# Side-chain changes in a nanobody designed against alkylmercury lyase

The target was alkylmercury lyase from Sinomonas.

Target sequence: MRFPPTIHVLYIEDCPNWEGALRLARDAAWSAGAAEVDVLATEVSTPQQAAQLGFAGSPTILVAGRDPFPGVRSPALKCRVFQTSGGPSGLPDRGQLVQAIRTAIAA

Starting nanobody sequence: EVQLVESGGGLVQAGGSLRLSCAASGSTSGFLITGWYRQAPGKQRVVVASIIGENVTTYSNSVKGRFTISRDNAKNTVYLQMNSLKPEDTAVYYCWLFRTGDGDYWGQGTQVTVSS

A model of the two together, with the target as the first chain:
Amino acid sequence: MRFPPTIHVLYIEDCPNWEGALRLARDAAWSAGAAEVDVLATEVSTPQQAAQLGFAGSPTILVAGRDPFPGVRSPALKCRVFQTSGGPSGLPDRGQLVQAIRTAIAA
Amino acid sequence: EVQLVESGGGLVQAGGSLRLSCAASGSTSGFLITGWYRQAPGKQRVVVASIIGENVTTYSNSVKGRFTISRDNAKNTVYLQMNSLKPEDTAVYYCWLFRTGDGDYWGQGTQVTVSS
Repeated sequence: MRFPPTIHVLYIEDCPNWEGALRLARDAAWSAGAAEVDVLATEVSTPQQAAQLGFAGSPTILVAGRDPFPGVRSPALKCRVFQTSGGPSGLPDRGQLVQAIRTAIAA
Repeated sequence: EVQLVESGGGLVQAGGSLRLSCAASGSTSGFLITGWYRQAPGKQRVVVASIIGENVTTYSNSVKGRFTISRDNAKNTVYLQMNSLKPEDTAVYYCWLFRTGDGDYWGQGTQVTVSS
């Protein structure tokens, strides 16, 4: 038996979507039945940190250490675009994030 | 696989100090964020302090100015220096390590009790 996994939102302050990503991740965790999952924000301030953390642009959302969304990892400190059912967006699909969280807690 | 072992907890009078240690063993290469959570009786576990590398630190507002996190990479050990302790700091303190790819590792916890 172990503690529930964490969700990490990696961000840079200059990109406007990081607070929205936190709200989305918390809402998705609640919807997945995982209200006890901790959602953490981690500011990435150097390319070295970005490379070490597996950053793929701001926001990067790691569920149990893994990015559930396709993308190219890059040490560049840039904003991320997600391909969603409604087209390109600064945030991922909520339903896809809910499913990723469900998969992580079932494991 | 990583194992974390906390030490340094105990009973202390308000205003006193304690130093917690967390030794990491196993496959510790590549871990990026380490820190401390605490869980007070009847409350949710919350983050207290975290450190990236040896010098990028973050603290909860309730402990800023009183607690200091530090890390000795040569020993794979993270420390929490707790000064000016208050009864509300009473909790089980958990060492925590996050590694990209693996997720989270937790220690078994060490009890800190601050009496008035």

All structures and effects on binding described here were computed, not measured.

## CDR3 and the neighbouring loops

The first step changed binder Gly53 to Thr in CDR2 and Gly101 to Asp in CDR3 (numbered sequentially, not by an antibody scheme), and predicted affinity was higher. Asp101 kept glycine's backbone hydrogen bonds to target Gly65 and Arg66 and added a salt bridge to target Arg73. Binder position 53 made no steady contact either way, so the new charge pair was the likelier cause, although it was not isolated. This design became the reference.

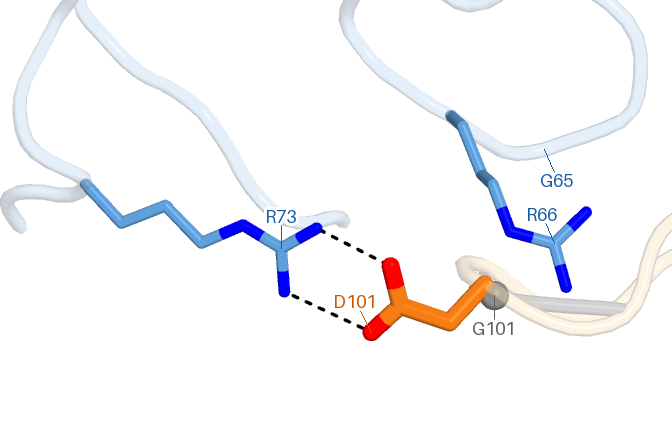
Gly101 to Asp, with the old residue in gray, the new one in orange and target Gly65, Arg66 and Arg73 in blue. Here and below, any dashes link polar atoms that lie close in one sampled model; the discussion ignores those that don't recur across predictions.

Phe98 to Leu with Asp102 to Asn, both in CDR3, was predicted to destabilize the complex greatly and was not kept. Phe98 had rested against target His8, Leu62 and Gly65, whereas Asp102 only grazed target Ala64. Leucine may have fitted that patch poorly, but the variant could not be placed reliably on the target.

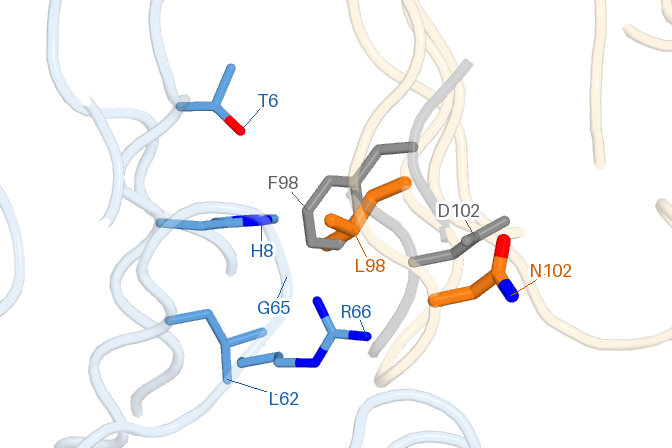
Phe98 to Leu and Asp102 to Asn, near target His8, Leu62, Gly65 and Arg66.

Changing binder Thr100 to Ile was predicted to be neutral, and the reference stood. Threonine had lain against target Leu53 and hydrogen-bonded to its backbone. Isoleucine lost that bond but touched target Leu53, Gly54 and Leu62, so broader packing plausibly offset the loss.

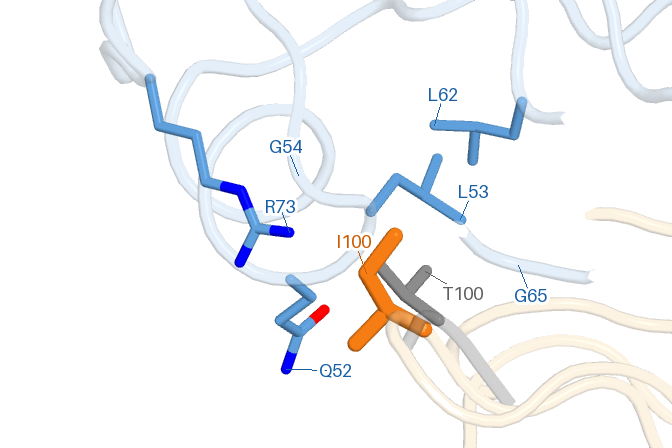
Thr100 to Ile, beside target Leu53, Gly54 and Leu62.

The next step combined Ile33 to Leu in CDR1, Val56 to Pro in CDR2, and Phe98 to Leu and Asp102 to Pro in CDR3. Predicted affinity was far lower, and the variant, which had no dependable binding mode, was dropped. Ile33 had contacted target Leu53, while Val56 only brushed target Gln49. Reshaped packing at binder positions 33 and 98, or backbone restriction by the prolines, could have been responsible.

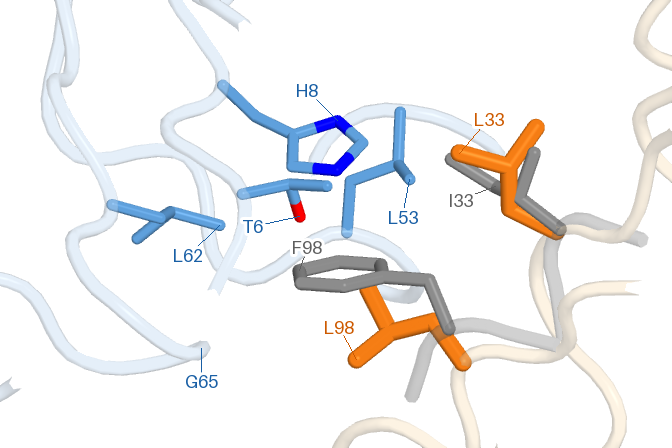
Phe98 to Leu and Ile33 to Leu, overlaid on the reference pose with target His8, Leu53 and Leu62.

On its own, binder Asp101 to Glu was predicted to be strongly deleterious, so aspartate stayed. Glutamate carries the same charge on a side chain one methylene longer. The extra reach may have made it hard to pair with target Arg73 while the backbone bonded to target Gly65 and Arg66, although the model was too uncertain to show this.

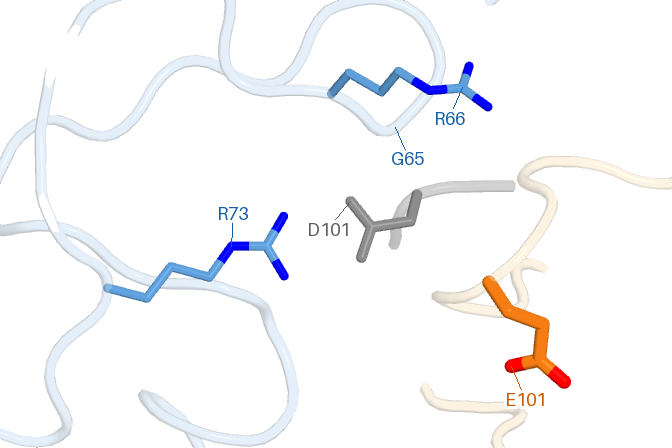
Asp101 to Glu, overlaid on the reference pose with target Gly65, Arg66 and Arg73.

Binder Phe31 to Tyr, Glu54 to Asp, Thr100 to Val and Asp101 to Gly together lowered predicted affinity and were not carried forward. Tyr31 in CDR1 gained contact with target Gln52, and position 54 in CDR2 still had no steady partner. Val100 stayed against target Leu53 without threonine's hydrogen bond, and Gly101 kept the backbone bonds but lost the salt bridge. These polar losses probably outweighed the added packing.

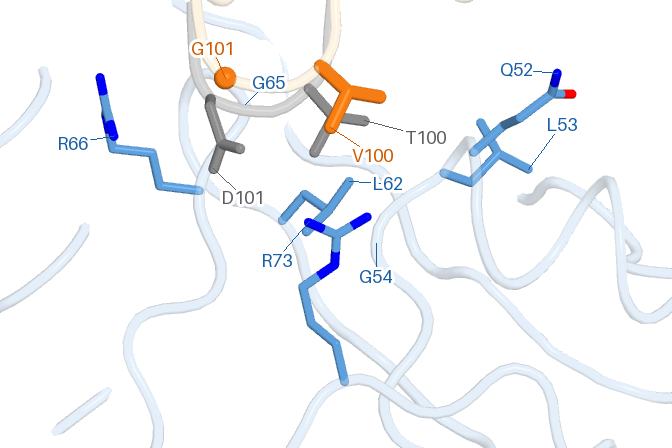
Thr100 to Val and Asp101 to Gly, with target Leu53, Gly65, Arg66 and Arg73.

Glu54 to Tyr, Thr100 to Phe, Asp101 to Gln and Asp104 to Ile in the binder were jointly predicted to destabilize the complex severely. No credible pose emerged, and the reference was retained. Glutamine lacks the charge that had paired with target Arg73, and an isoleucine side chain cannot reproduce the hydrogen bonds between Asp104 and target Thr6. Either loss, or the added aromatic bulk, might have contributed.

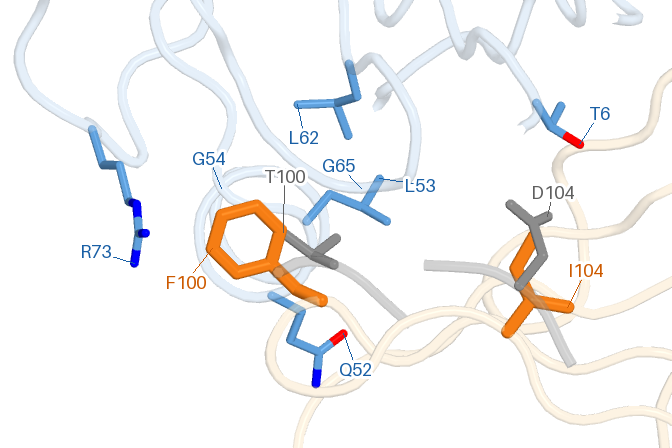
Thr100 to Phe and Asp104 to Ile, with target Thr6, Leu53 and Leu62.

With binder Phe31 to Leu, Phe98 to Tyr, Gly103 to Ser and Asp104 to Thr, predicted affinity fell sharply, and the set was discarded. Its placement was uncertain, leaving only the old contacts as a guide. Tyrosine added a hydroxyl to the ring that had met target His8 and Leu62, serine added bulk near target Ala64 and Gly65, and threonine removed the carboxylate facing target Thr6. No single cause could be separated out.

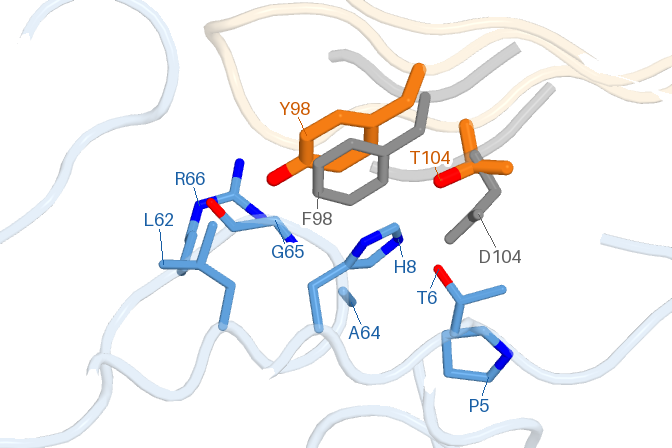
Phe98 to Tyr and Asp104 to Thr, overlaid on the reference pose with target Thr6, His8 and Leu62.

Binder Gly30 to Asp, Glu54 to Asp, Thr100 to Ile and Asp101 to Gly were predicted to be highly deleterious in combination. The variant lacked a trustworthy pose and was set aside. Ile100 alone had been neutral, which pointed toward removal of the charge facing target Arg73, or toward Asp30. Gly30 had no steady target contact, but replacing it may have altered the shape of CDR1.

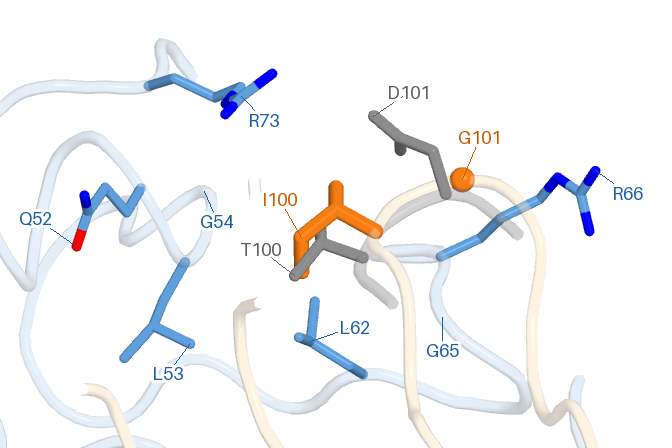
Thr100 to Ile and Asp101 to Gly, near target Leu53, Gly65 and Arg73.

## The acidic stretch of CDR3

The single change of binder Asp104 to Glu gave much lower predicted affinity and was not adopted. Aspartate had nestled against target Thr6, hydrogen-bonding to both its backbone and its side chain. The glutamate variant had no reliable placement, suggesting that these bonds depended on the shorter reach of aspartate.

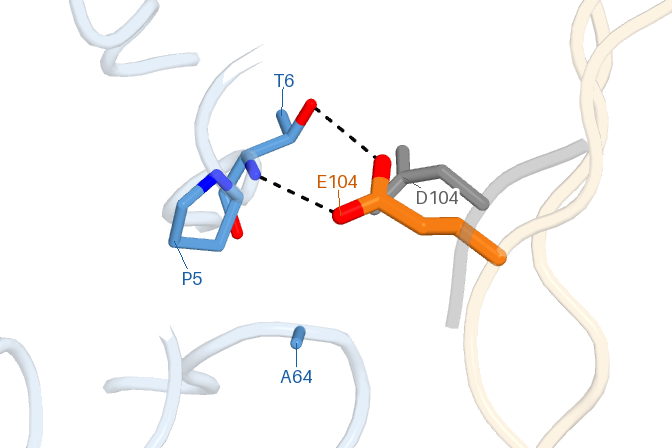
Asp104 to Glu, beside target Pro5, Thr6 and Ala64.

Binder Asp102 to Glu was predicted to stabilize the complex and entered the reference. Both side chains made only glancing contact with target Ala64, so the contacts did not explain the gain.

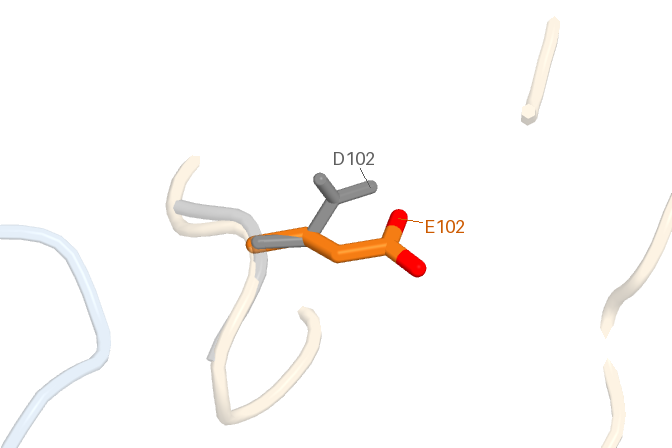
Asp102 to Glu, with no target residue close enough to be drawn.

Asp101 to Glu was then repeated in the binder carrying Glu102, and predicted affinity was again far lower. In this reference Asp101 bonded to the backbone of target Gly65 and paired with target Arg73, whereas the variant could not be positioned with confidence. Aspartate was retained, and the repeat strengthened the inference that length mattered here.

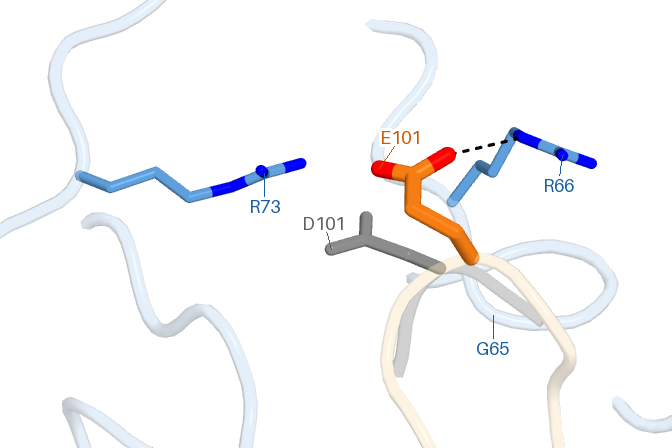
Asp101 to Glu, with target Gly65, Arg66 and Arg73.

Pairing binder Phe98 to Ile with Asp101 to Glu was predicted to destabilize the complex greatly, and neither change was kept. The ring that had covered target His8 and Leu62 was gone, and no convincing pose remained. Because Glu101 alone had already caused a large predicted loss, this step revealed little about isoleucine.

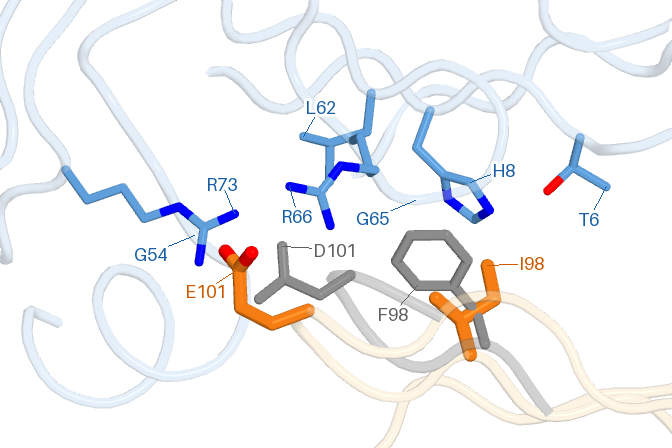
Phe98 to Ile and Asp101 to Glu, overlaid on the reference pose with target His8, Leu62, Gly65 and Arg73.

## CDR1, CDR3 and the framework face

The next step made four binder changes: Phe31 to Arg, Asn55 to Gly, Phe98 to Thr and Thr100 to Ile. Predicted affinity was much higher, and this design became the reference. Where Phe31 had no steady partner, Arg31 hydrogen-bonded to the backbone of target Ala51 and lay against target Gln52, both helical residues, despite the like charge of target Arg73 nearby. Thr98 exchanged the ring's packing for a hydrogen bond to target Thr6. Ile100 touched target Leu53 without bonding to it, and position 55 in CDR2 remained without steady contact.

The binder also shifted. In its framework, Tyr37 moved from target Asp38 to target Val37, Gln39 gained a hydrogen bond to target Glu36, and Gln44 settled against target Asp38. Trp96 in CDR3 lost contact with target His8. The new pose may explain why Phe98 could now be replaced, but no change could be credited individually.

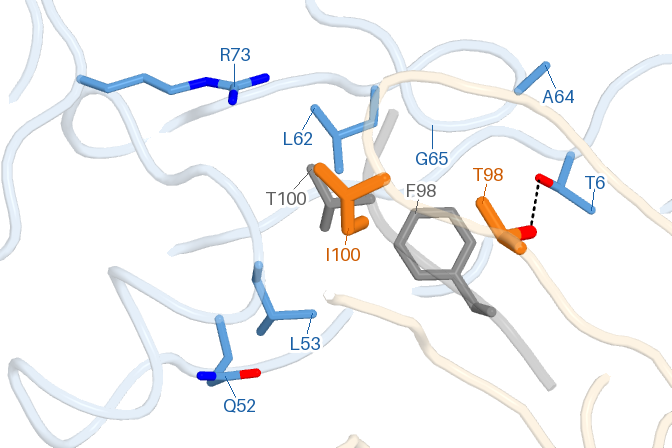
Thr100 to Ile and Phe98 to Thr, with target Thr6, Leu53 and Leu62.

Binder Arg31 to Ile was predicted to be strongly deleterious, so arginine stayed. Isoleucine, shorter and without a hydrogen-bonding side chain, held neither target Ala51 nor Gln52. Binder Leu32 picked up packing against target His8, Leu53 and Leu62, but binder Ile33, Tyr37 and Gln39 lost their respective contacts with target Leu53, Val37 and Glu36. Arg31 therefore appeared to help maintain the wider interface.

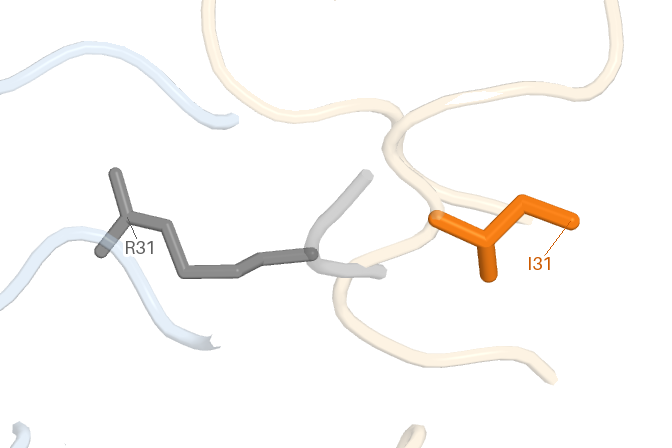
Arg31 to Ile, with the old binder overlaid on the new pose and no target residue near enough to draw.

Arg99 to Lys in CDR3 left predicted affinity essentially unchanged, and the reference kept arginine. Arginine had only skimmed target Gly65, and lysine lightly touched target Ala64 and Gly65. A hydrogen bond from binder Glu54 to the backbone of target Gln49 disappeared without evident cost. The result was consistent with a peripheral position that accepted either basic residue.

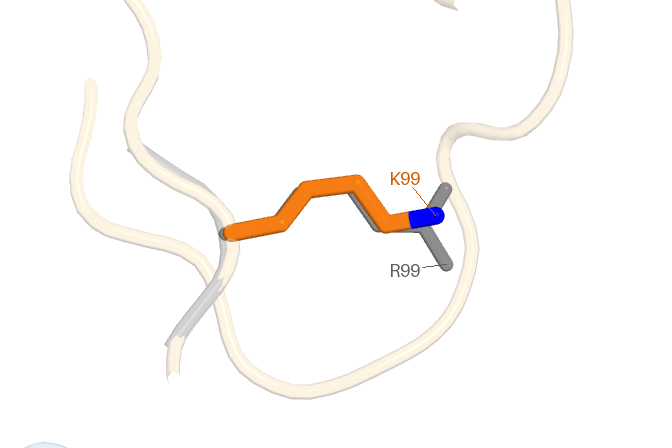
Arg99 to Lys, with no target residue within drawing distance.

Changing Ile33 to Thr in CDR1 lowered predicted affinity steeply, and isoleucine was retained. It had packed against target His8 and Leu53, whereas threonine kept only His8, adding a hydrogen bond to it. Binder Leu32 and Val47 gained contacts, but Arg31 lost its hold on target Ala51 and Gln52. The new interactions apparently could not replace nonpolar packing on target Leu53 and the CDR1 placement that came with it.

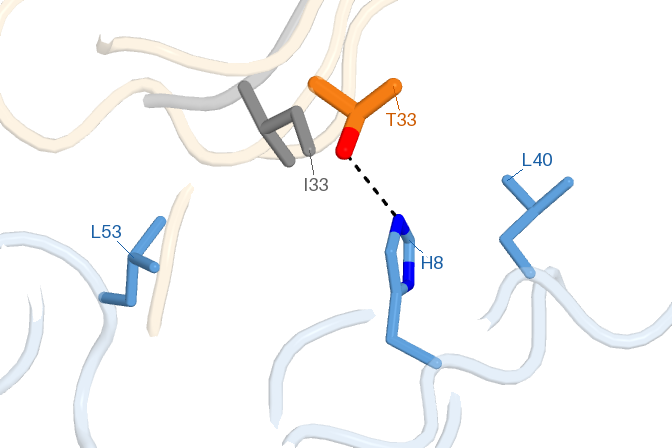
Ile33 to Thr, with target His8, Leu40 and Leu53.

## The interface as a whole

The best design carried Phe31 to Arg, Gly53 to Thr, Asn55 to Gly, Phe98 to Thr, Thr100 to Ile, Gly101 to Asp and Asp102 to Glu. Its predicted affinity was far higher than that of the starting nanobody, and its interface was modelled with confidence.

Final sequence: EVQLVESGGGLVQAGGSLRLSCAASGSTSGRLITGWYRQAPGKQRVVVASIITEGVTTYSNSVKGRFTISRDNAKNTVYLQMNSLKPEDTAVYYCWLTRIDEGDYWGQGTQVTVSS

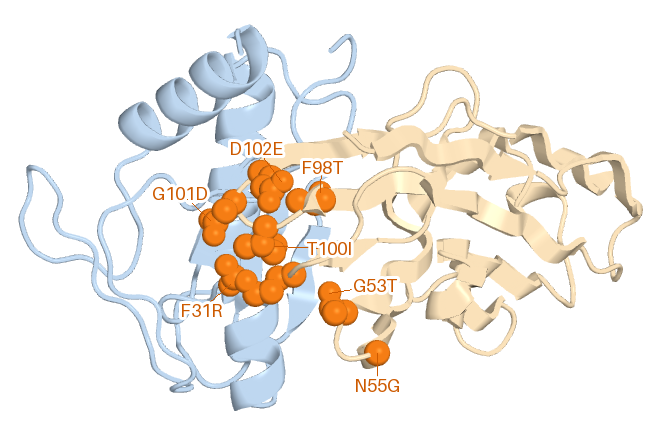
The whole final complex, with the target in pale blue, the binder in pale orange and side chains that differ from the start as orange spheres.

Against this target, the predictions favored short acidic side chains at binder positions 101 and 104, the former pairing with target Arg73 and the latter hydrogen-bonding to target Thr6. In CDR1 they favored the long hydrogen-bond donor Arg31 at target Ala51, and nonpolar Ile33 against target His8 and Leu53. Binder position 100 accepted threonine or isoleucine beside target Leu53, and position 102 preferred glutamate to aspartate for unclear reasons. Unchanged framework residues, including Tyr37, Gln39, Arg45 and Trp106, completed the interface around target Phe3 and Glu36 through Asp38.

The predictions disfavored lengthening binder Asp101 or Asp104, combinations that removed their charge, isoleucine at position 31 and threonine at position 33. Replacing binder Phe98 was favored only when threonine arrived with other changes and a shifted pose, so that preference may not transfer on its own.